Client: My target is the C-terminal domain-containing protein of the microcin J25-processing McjB type from Streptomycetaceae, possibly just one domain of it. The site spans loops, strands and parts of helices.

Target sequence: MTIERHAAEAATRFRRALETSSEETRLIGLREFPHGACLDASLLLAEYLEDCGLGTWECVAGERPFRPALPQSHAWLEQDGLILDITADQFDDAPRQAVWVTRDPSWHQQFGDPEPRARLWRPQDEELLDAYDELRAIADGR

Starting minibinder, 74 residues: MRGNRRYRMTKELEEKLQEIARDNYQFLGAILEYFKKNPGEEATDEEIIEQAARYGVSRRTAEAYLDELEEKSR

A model of the two together, with the target as the first chain:
Amino acid sequence: MTIERHAAEAATRFRRALETSSEETRLIGLREFPHGACLDASLLLAEYLEDCGLGTWECVAGERPFRPALPQSHAWLEQDGLILDITADQFDDAPRQAVWVTRDPSWHQQFGDPEPRARLWRPQDEELLDAYDELRAIADGR
Amino acid sequence: MRGNRRYRMTKELEEKLQEIARDNYQFLGAILEYFKKNPGEEATDEEIIEQAARYGVSRRTAEAYLDELEEKSR
């Protein structure tokens, strides 16, 4: 309960940072946020939540069937059965919430065979790490 | 695979991408960002697939979209 509220509050600040910094972070593909940004946004948010002392969140990605055999793709965060999703509002059949915190997995189960994704680390992720420093400053009010 | 496909961002390619990937914003966004970061360069299938993976799009899905893109180019 307490982690749910604190995670939602932190994610709200971070999503607002993503929305207000799109053009400044365009090198990592966040210009059209939330469209097309779900994995990068999830990875960056996972780092922010850990830095806020809210534990480790697993970034997962999955796909679902959609229009004539071409799947939709999506990514989000999970922790101990808690789902945190800040880009689901790009989909017509999802809640219109900018920050979606839920223990009901039914919508996300449509994206079958979720795969864990690597956390931000290593030199090959330098662009995301640089973007993170800017986004964290914005989210923290700096 | 289908051999040595090469992709260069042109108005024609962008229009076809918008048509075939309108319902997978992750794939569309991945490809548009690749060419924005690499202006004037060509990309191979493998480079597109690697970029799509950064956006949470599986190899199988990326290959399906690339095959659809080639079919629409005929």
């Amino acid at each position: 309960m307490t982690i749910e509220r604190h995670a939602a509050e932190a994610a709200t600040r971070f999503r607002r940072a993503l929305e207000t910094s799109s053009e400044e972070t365009r090198l990592i593909g966040l210009r059209e946020f939330p469209h097309g940004a779900c994995l990068d946004a999830s990875l960056l948010l996972a780092e922010y939540l850990e830095d806020c002392g809210l534990g480790t969140w697993e970034c997962v990605a999955g796909e679902r069937p959609f229009r004539p055999a071409l799947p939709q793709s999506h990514a989000w965060l999970e922790q101990d059965g808690l789902i945190l999703d800040i880009t689901a509002d790009q989909f017509d059949d999802a809640p219109r919430q900018a920050v979606w915190v839920t223990r009901d997995p039914s919508w996300h189960q449509q994206f079958g065979d979720p795969e864990p994704r690597a956390r931000l680390w290593r030199p090959q992720d330098e662009e995301l790490l640089d973007a993170y420093d800017e986004l964290r400053a914005i989210a923290d009010g700096r | 695979m289908r051999g040595n496909r090469r992709y260069r961002m042109t108005k024609e390619l962008e229009e076809k991408l918008q048509e075939i990937a309108r319902d997978n914003y992750q794939f569309l966004g991945a490809i548009l960002e690749y060419f924005k970061k690499n202006p004037g360069e060509e990309a191979t299938d493998e480079e597109i697939i690697e970029q799509a993976a950064r956006y949470g799009v599986s190899r199988r899905t990326a290959e399906a979209y690339l095959d659809e893109l080639e079919e629409k180019s005929r």

Consultant: The structures are models, so every effect on binding is a prediction, not a measurement. The binder's Asn24 and Tyr65 meet the target strand at Leu70 to Ser73, while its Ser58 and Thr61 hydrogen-bond to target Glu63. Binder helix 2 runs past target Cys38, His35, Ile28 and Glu127.

Client: Taking each candidate against the baseline, the best design so far, what does D23N/N24L/Y55F do?

Consultant: It brings a large predicted loss, with no reliable binding pose. In the baseline, the binder's loop residue Asp23 pairs with target Arg67, and Asn24 hydrogen-bonds to target Ser73 and the Pro71 backbone. Leucine's side chain cannot make those bonds, a plausible cause, though the candidate also loses Asp23's charge and the Tyr55 hydroxyl on helix 3.

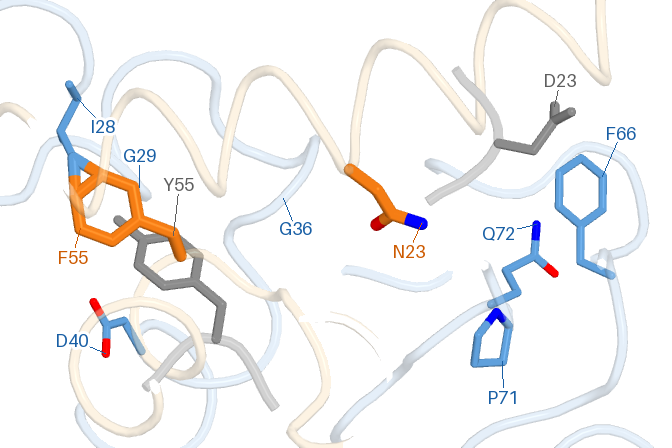
Y55F and D23N near target Ile28, Phe66 and Gln72, with old side chains gray, new ones orange and target residues blue. In every panel, a dashed line is a polar contact in that particular model; the text counts only contacts that most of the models share.

Client: What about Q26N/E33F/E68F?

Consultant: This is expected to reduce affinity sharply. Shortening Gln26 on binder helix 2 keeps its contact with target Ser73 but gives up Cys38, and binder Asp23 loses its backbone bond to target Gln72. The phenylalanines touch target Ile28 and Leu70 as the glutamates did. Reach at position 26 may matter, but it isn't isolated.

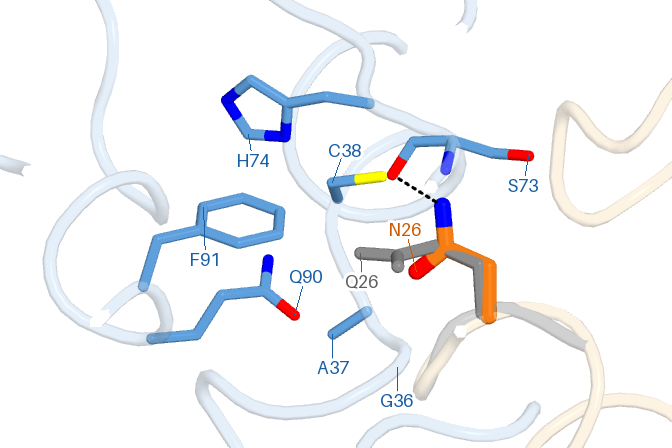
Q26N beside target Gly36, Ala37, Cys38 and Ser73.

Client: And Y55M/S58R/T61I?

Consultant: The predicted loss is large, and the binder has no dependable placement. Its loop residue Ser58 and helix 4 residue Thr61 normally hydrogen-bond to target Glu63. Small hydroxyl groups suit that carboxylate, so removing both probably hurts, although Met55 could contribute.

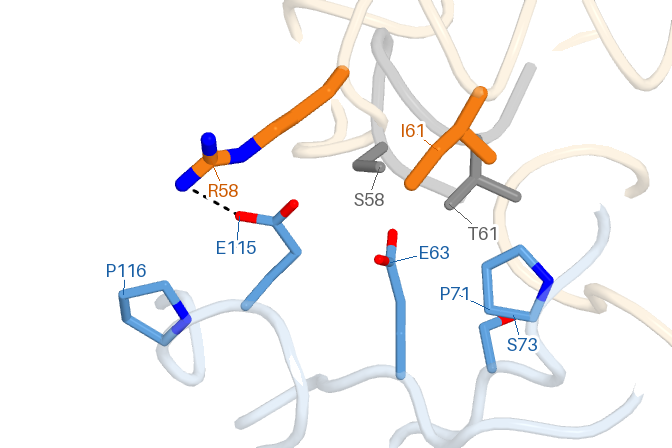
T61I and S58R near target Glu63, Pro71 and Ser73.

Client: How does Y55M/V57I/A64P fare?

Consultant: It gives a large predicted loss, without a trustworthy pose. The three original binder residues only graze the target, so contacts explain little. Proline lacks a backbone NH and might distort helix 4 right beside binder Tyr65.

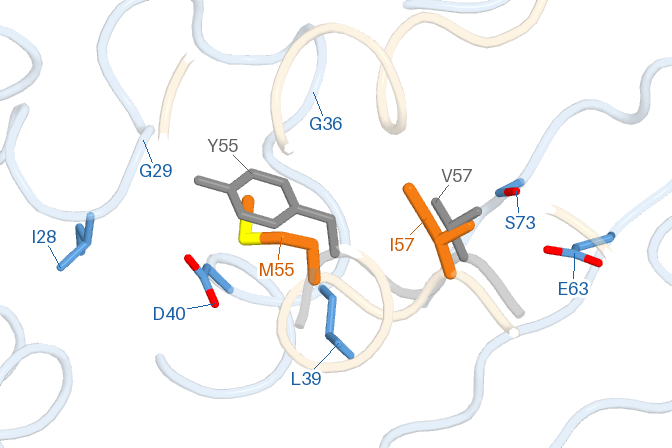
Y55M and V57I laid onto the baseline pose, near target Ile28, Leu39, Glu63 and Ser73.

Client: What happens with K37R/A53V/R54K?

Consultant: Affinity is expected to fall steeply. On binder helix 2, Arg37 keeps lysine's salt bridge to target Glu127 and adds one to Asp125. On helix 3, however, Val53 and Lys54 shed some faint contacts around target Leu39, and binder Asp23 loses its backbone bond to target Gln72. An extra salt bridge doesn't guarantee a predicted gain.

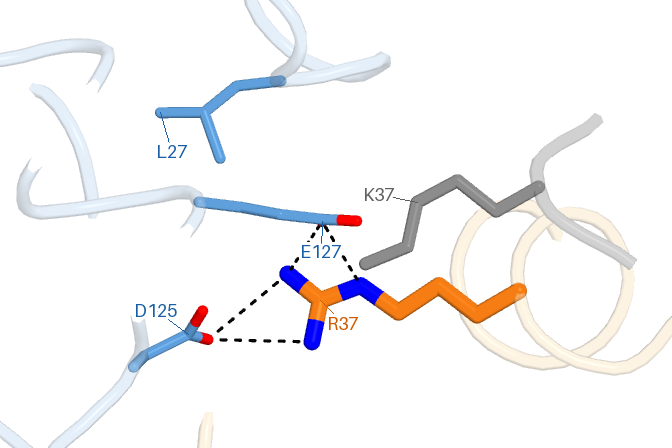
K37R with target Leu27, Asp125 and Glu127.

Client: What comes of D23G/Y25K/E33D?

Consultant: A predicted gain, making this the baseline. Binder Gly23 gives up target Phe66 and Arg67 but keeps the backbone bond to Gln72. On helix 2, Lys25 rests against target His35 as tyrosine did, while Asp33 stays on target Ile28 and adds a salt bridge to Arg31. Binder Gln26 also bonds to the target Gly36 backbone, and binder Tyr55 meets target Gly29. Glycine's flexibility may help the loop settle, but no single change can take the credit.

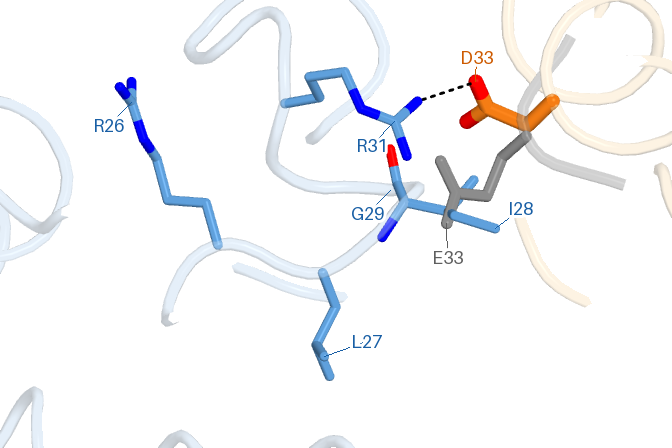
E33D beside target Arg26, Ile28 and Arg31.

Client: And G29N alone?

Consultant: It is expected to enhance affinity, and joins the baseline. Glycine at this helix 2 position had no lasting contact. Asparagine lies against the target's own Gly29 and hydrogen-bonds to its Gly36 backbone, a natural partner for an amide. Binder Lys36 gains a bond to the target Arg26 backbone too. These apparently outweigh losing the recently added contacts of binder Gln26, Asp33 and Tyr55.

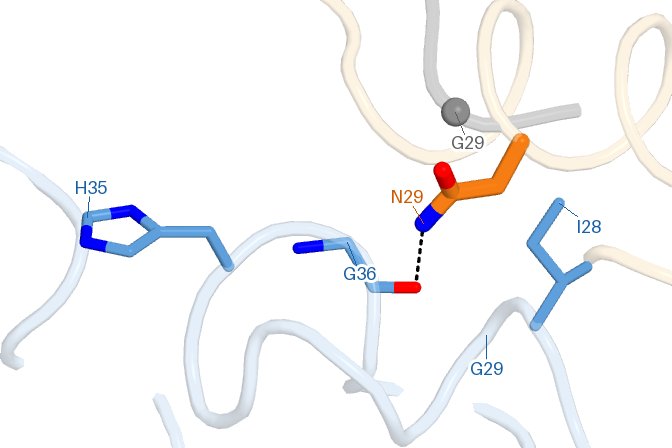
G29N with target Ile28, Gly29, His35 and Gly36.

Client: What does N24S do?

Consultant: By itself, it causes a large predicted loss. Serine in the binder loop still bonds to target Ser73, but loses asparagine's bond to the Pro71 backbone and its packing against Gln72. Neighboring binder contacts also rearrange. The longer amide seems necessary to bridge this target strand.

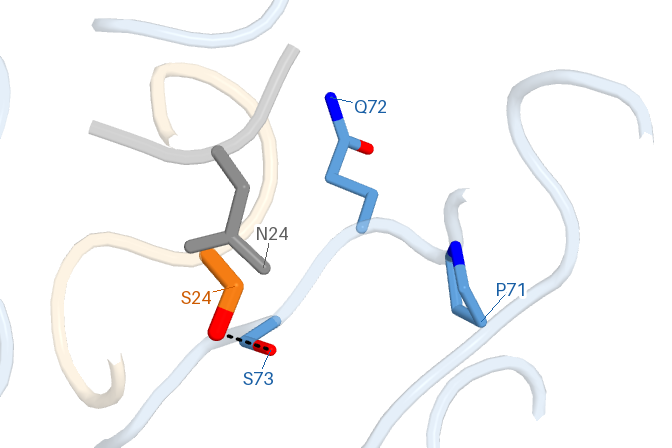
N24S against target Pro71, Gln72 and Ser73.

Client: How about G23N/Y55H/G56W?

Consultant: That candidate is expected to reduce affinity. Trp56, in a binder loop, packs against target Leu39, Cys59, Ala61, Arg117 and Leu120, far more than glycine managed, while His55 remains marginal. But Asn23 trades the backbone bond to target Gln72 for contact with Phe66, and binder Gln26 loses target Gly36 and Ala37. The added bulk may come at the expense of existing bonds.

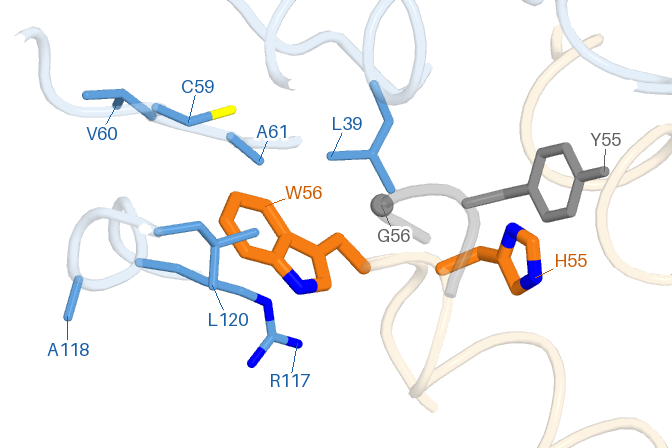
G56W and Y55H near target Leu39, Cys59, Ala61, Arg117 and Leu120.

Client: And K36R?

Consultant: Predicted affinity is essentially unchanged, so the baseline keeps lysine. On binder helix 2, arginine exchanges a bond to the target Arg26 backbone for packing against Ile28 and a salt bridge with Glu127. It looks like an even trade.

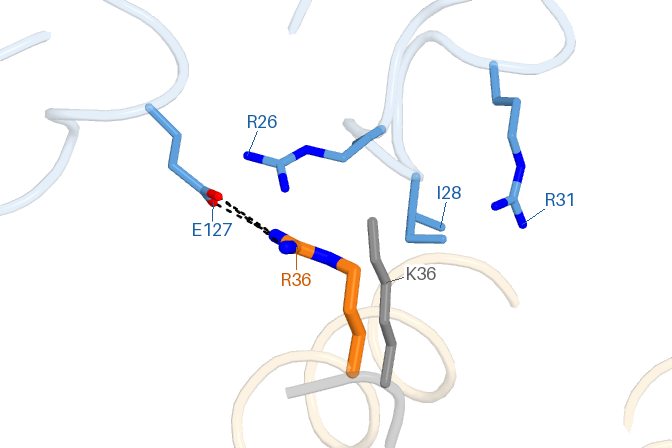
K36R among target Arg26, Ile28, Arg31 and Glu127.

Client: What is the outcome for N24D/Q26R/N29D?

Consultant: A large predicted loss, with no convincing bound arrangement. All three original binder amides hydrogen-bond to target backbone: Asn24 at Pro71, Gln26 at Ala37 and Cys38, and Asn29 at Gly36. Aspartate's side chain cannot donate a hydrogen bond, and arginine may be too long, but their effects can't be separated.

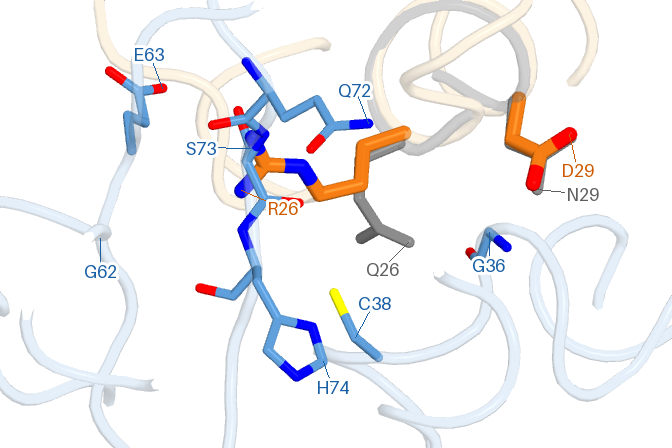
Q26R and N29D laid onto the baseline pose, near target Gly36, Cys38 and Ser73.

Client: What about N24R?

Consultant: This single change is expected to reduce affinity greatly, and it leaves the pose uncertain. A long, charged arginine presumably cannot fit where the binder's compact asparagine links target Pro71 and Ser73. Together with the serine result, this suggests that geometry matters as much as polarity.

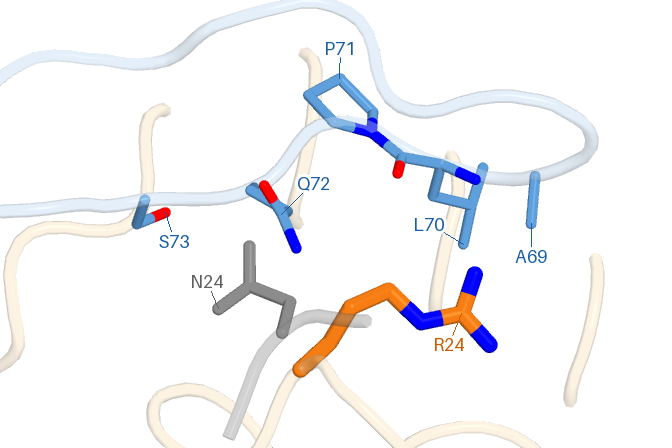
N24R beside target Leu70, Pro71, Gln72 and Ser73.

Client: How does Y65V compare?

Consultant: It shows a large predicted loss. Tyrosine on binder helix 4 covers target Leu70 and Pro71 and bonds to the Pro71 backbone, whereas valine reaches only Leu70. Binder Gly23 and Glu68 lose contacts as well. Hydrophobicity alone seems a poor substitute for a ring tipped with a hydroxyl.

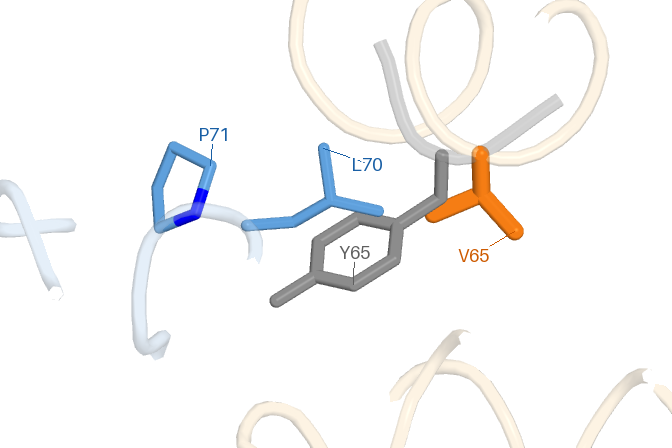
Y65V with target Leu70 and Pro71.

Client: And I20V/R22V/Q51S?

Consultant: This is a predicted gain, and all three changes enter the baseline. Val20 on binder helix 1 only brushes target Leu70, as isoleucine did. Positions 22, in the loop, and 51, on helix 3, make no persistent target contact before or after. Binder Lys25 picks up packing against target His35 again, but the contacts don't really explain the result.

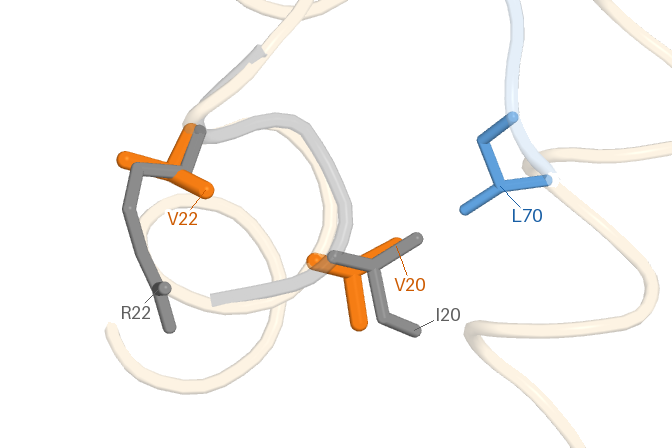
I20V and R22V with target Leu70.

Client: What does K25F/K36E/Y65A give?

Consultant: Expect it to reduce affinity markedly. Binder Phe25 touches target His35 and now Gln90, and Glu36 swaps its bond to target Arg26 for a salt bridge with Arg31. Ala65, though, loses target Pro71, and binder Gly23 and Glu68 lose the same contacts as with Y65V. That resemblance points to the missing tyrosine, without clearing the other changes.

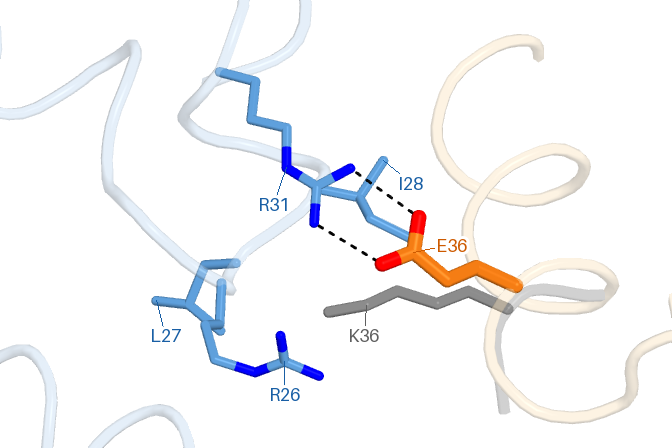
K36E near target Arg26, Ile28 and Arg31.

Client: How about Q26K/D33E/E68D?

Consultant: The predicted loss is large. Binder Lys26 still touches target Cys38 and Ser73 but lacks glutamine's bonds to the Ala37 and Cys38 backbone. Glu33 leaves target Ile28 and sits near the like-charged Glu127, while Asp68 keeps target Leu70. Both lost bonds and repulsion could contribute.

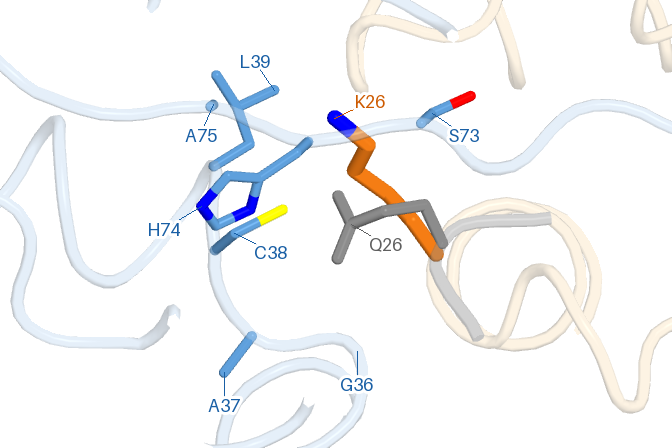
Q26K with target Gly36, Ala37, Cys38 and Ser73.

Client: What happens with N24T/L32V/G56W?

Consultant: It is expected to reduce affinity substantially. Like serine, binder Thr24 holds target Ser73 but lets go of Pro71 and Gln72. Val32 on helix 2 packs more firmly against target Ile28, and Trp56 against target Ala61 and Arg117. That extra packing apparently cannot make up for a weakened loop.

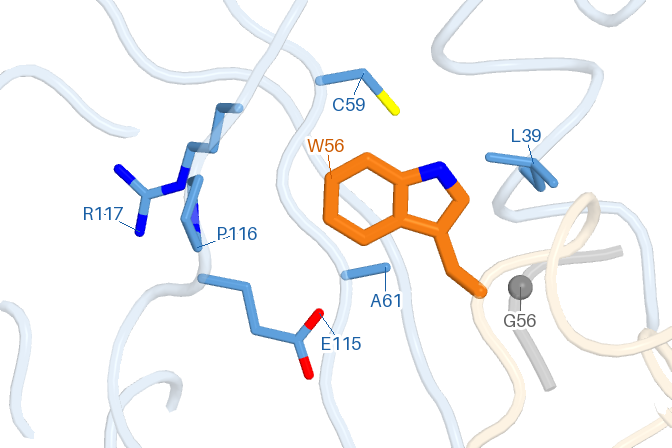
G56W near target Leu39, Ala61 and Arg117.

Client: And V20L/N29M/A53Q?

Consultant: The result is a predicted loss. Binder Leu20 now packs against target Leu70. Met29 touches target Ile28 and Glu32 but forfeits the bond to Gly36, and Gln53 loses alanine's backbone bond to target Arg117. Binder Gln26 also loses its bonds to the target backbone. Nonpolar contact seems not to repay these hydrogen bonds.

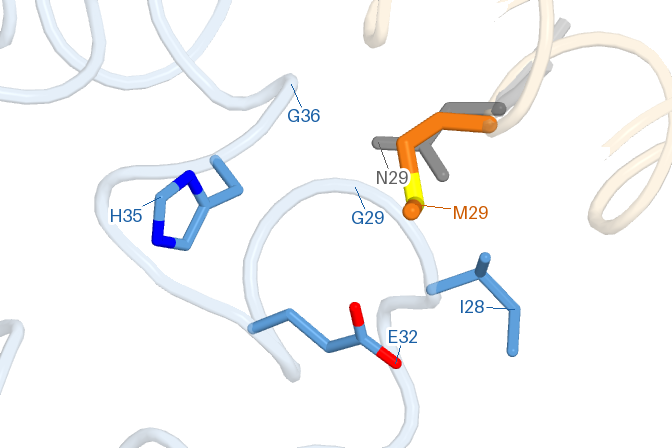
N29M beside target Ile28, Glu32 and Gly36.

Client: What about Q26E/D33H/R54I?

Consultant: It carries a large predicted loss, which the contacts only partly explain. Binder Glu26 keeps the bonds to the target Ala37 and Cys38 backbone, though it leaves Ser73. His33 loosens from target Ile28, and Ile54 meets target Arg122. Burying a charge at position 26 may be costly, but that remains an inference.

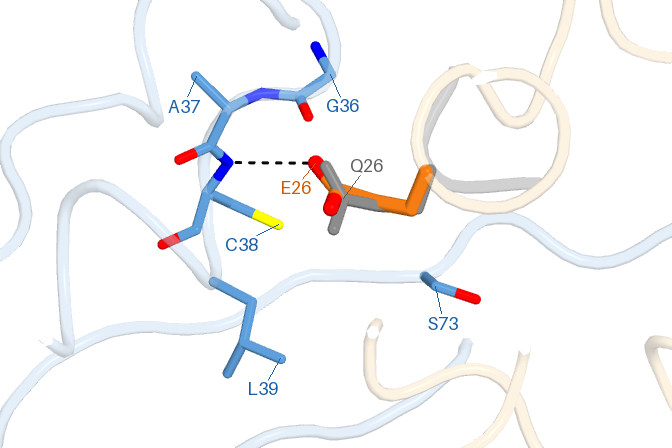
Q26E among target Gly36, Ala37, Cys38 and Ser73.

Client: Which design is best overall?

Consultant: The one carrying I20V/R22V/D23G/Y25K/G29N/E33D/Q51S. It shows a large predicted gain over the start, with a confidently modeled interface.

Final sequence: MRGNRRYRMTKELEEKLQEVAVGNKQFLNAILDYFKKNPGEEATDEEIIESAARYGVSRRTAEAYLDELEEKSR

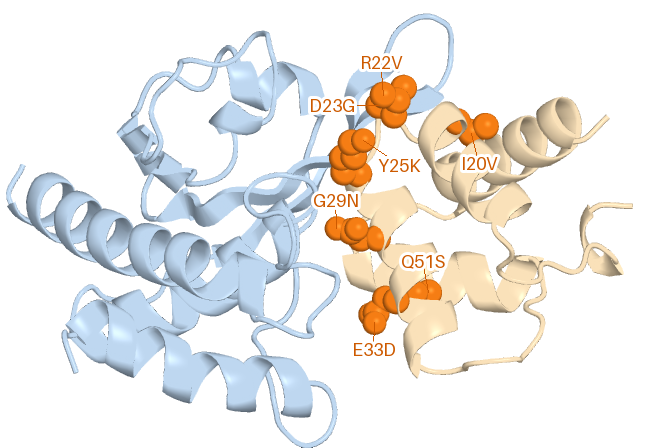
The whole final complex, with the target pale blue, the binder pale orange and side chains that differ from the start as orange spheres.

Client: So what does this target want from a binder?

Consultant: The predictions favor neutral polar side chains that reach the target's backbone. Single changes give the clearest support to binder Asn24, bridging target Pro71 and Ser73; Tyr65, covering target Leu70 and Pro71; and Asn29, bonding to target Gly36. Combined changes suggest keeping binder Gln26 against target Ala37 and Cys38, and the hydroxyls of Ser58 and Thr61 against target Glu63. The backbone bond from binder Gly23 to target Gln72 also seems worth preserving, while binder position 36 accepts lysine or arginine.

They disfavor replacing binder Asn24 or shrinking Tyr65 and, less certainly, shortening or charging Gln26 or putting proline in helix 4. Added bulk or salt bridges generally bring no predicted gain when the central hydrogen bonds are lost along the way.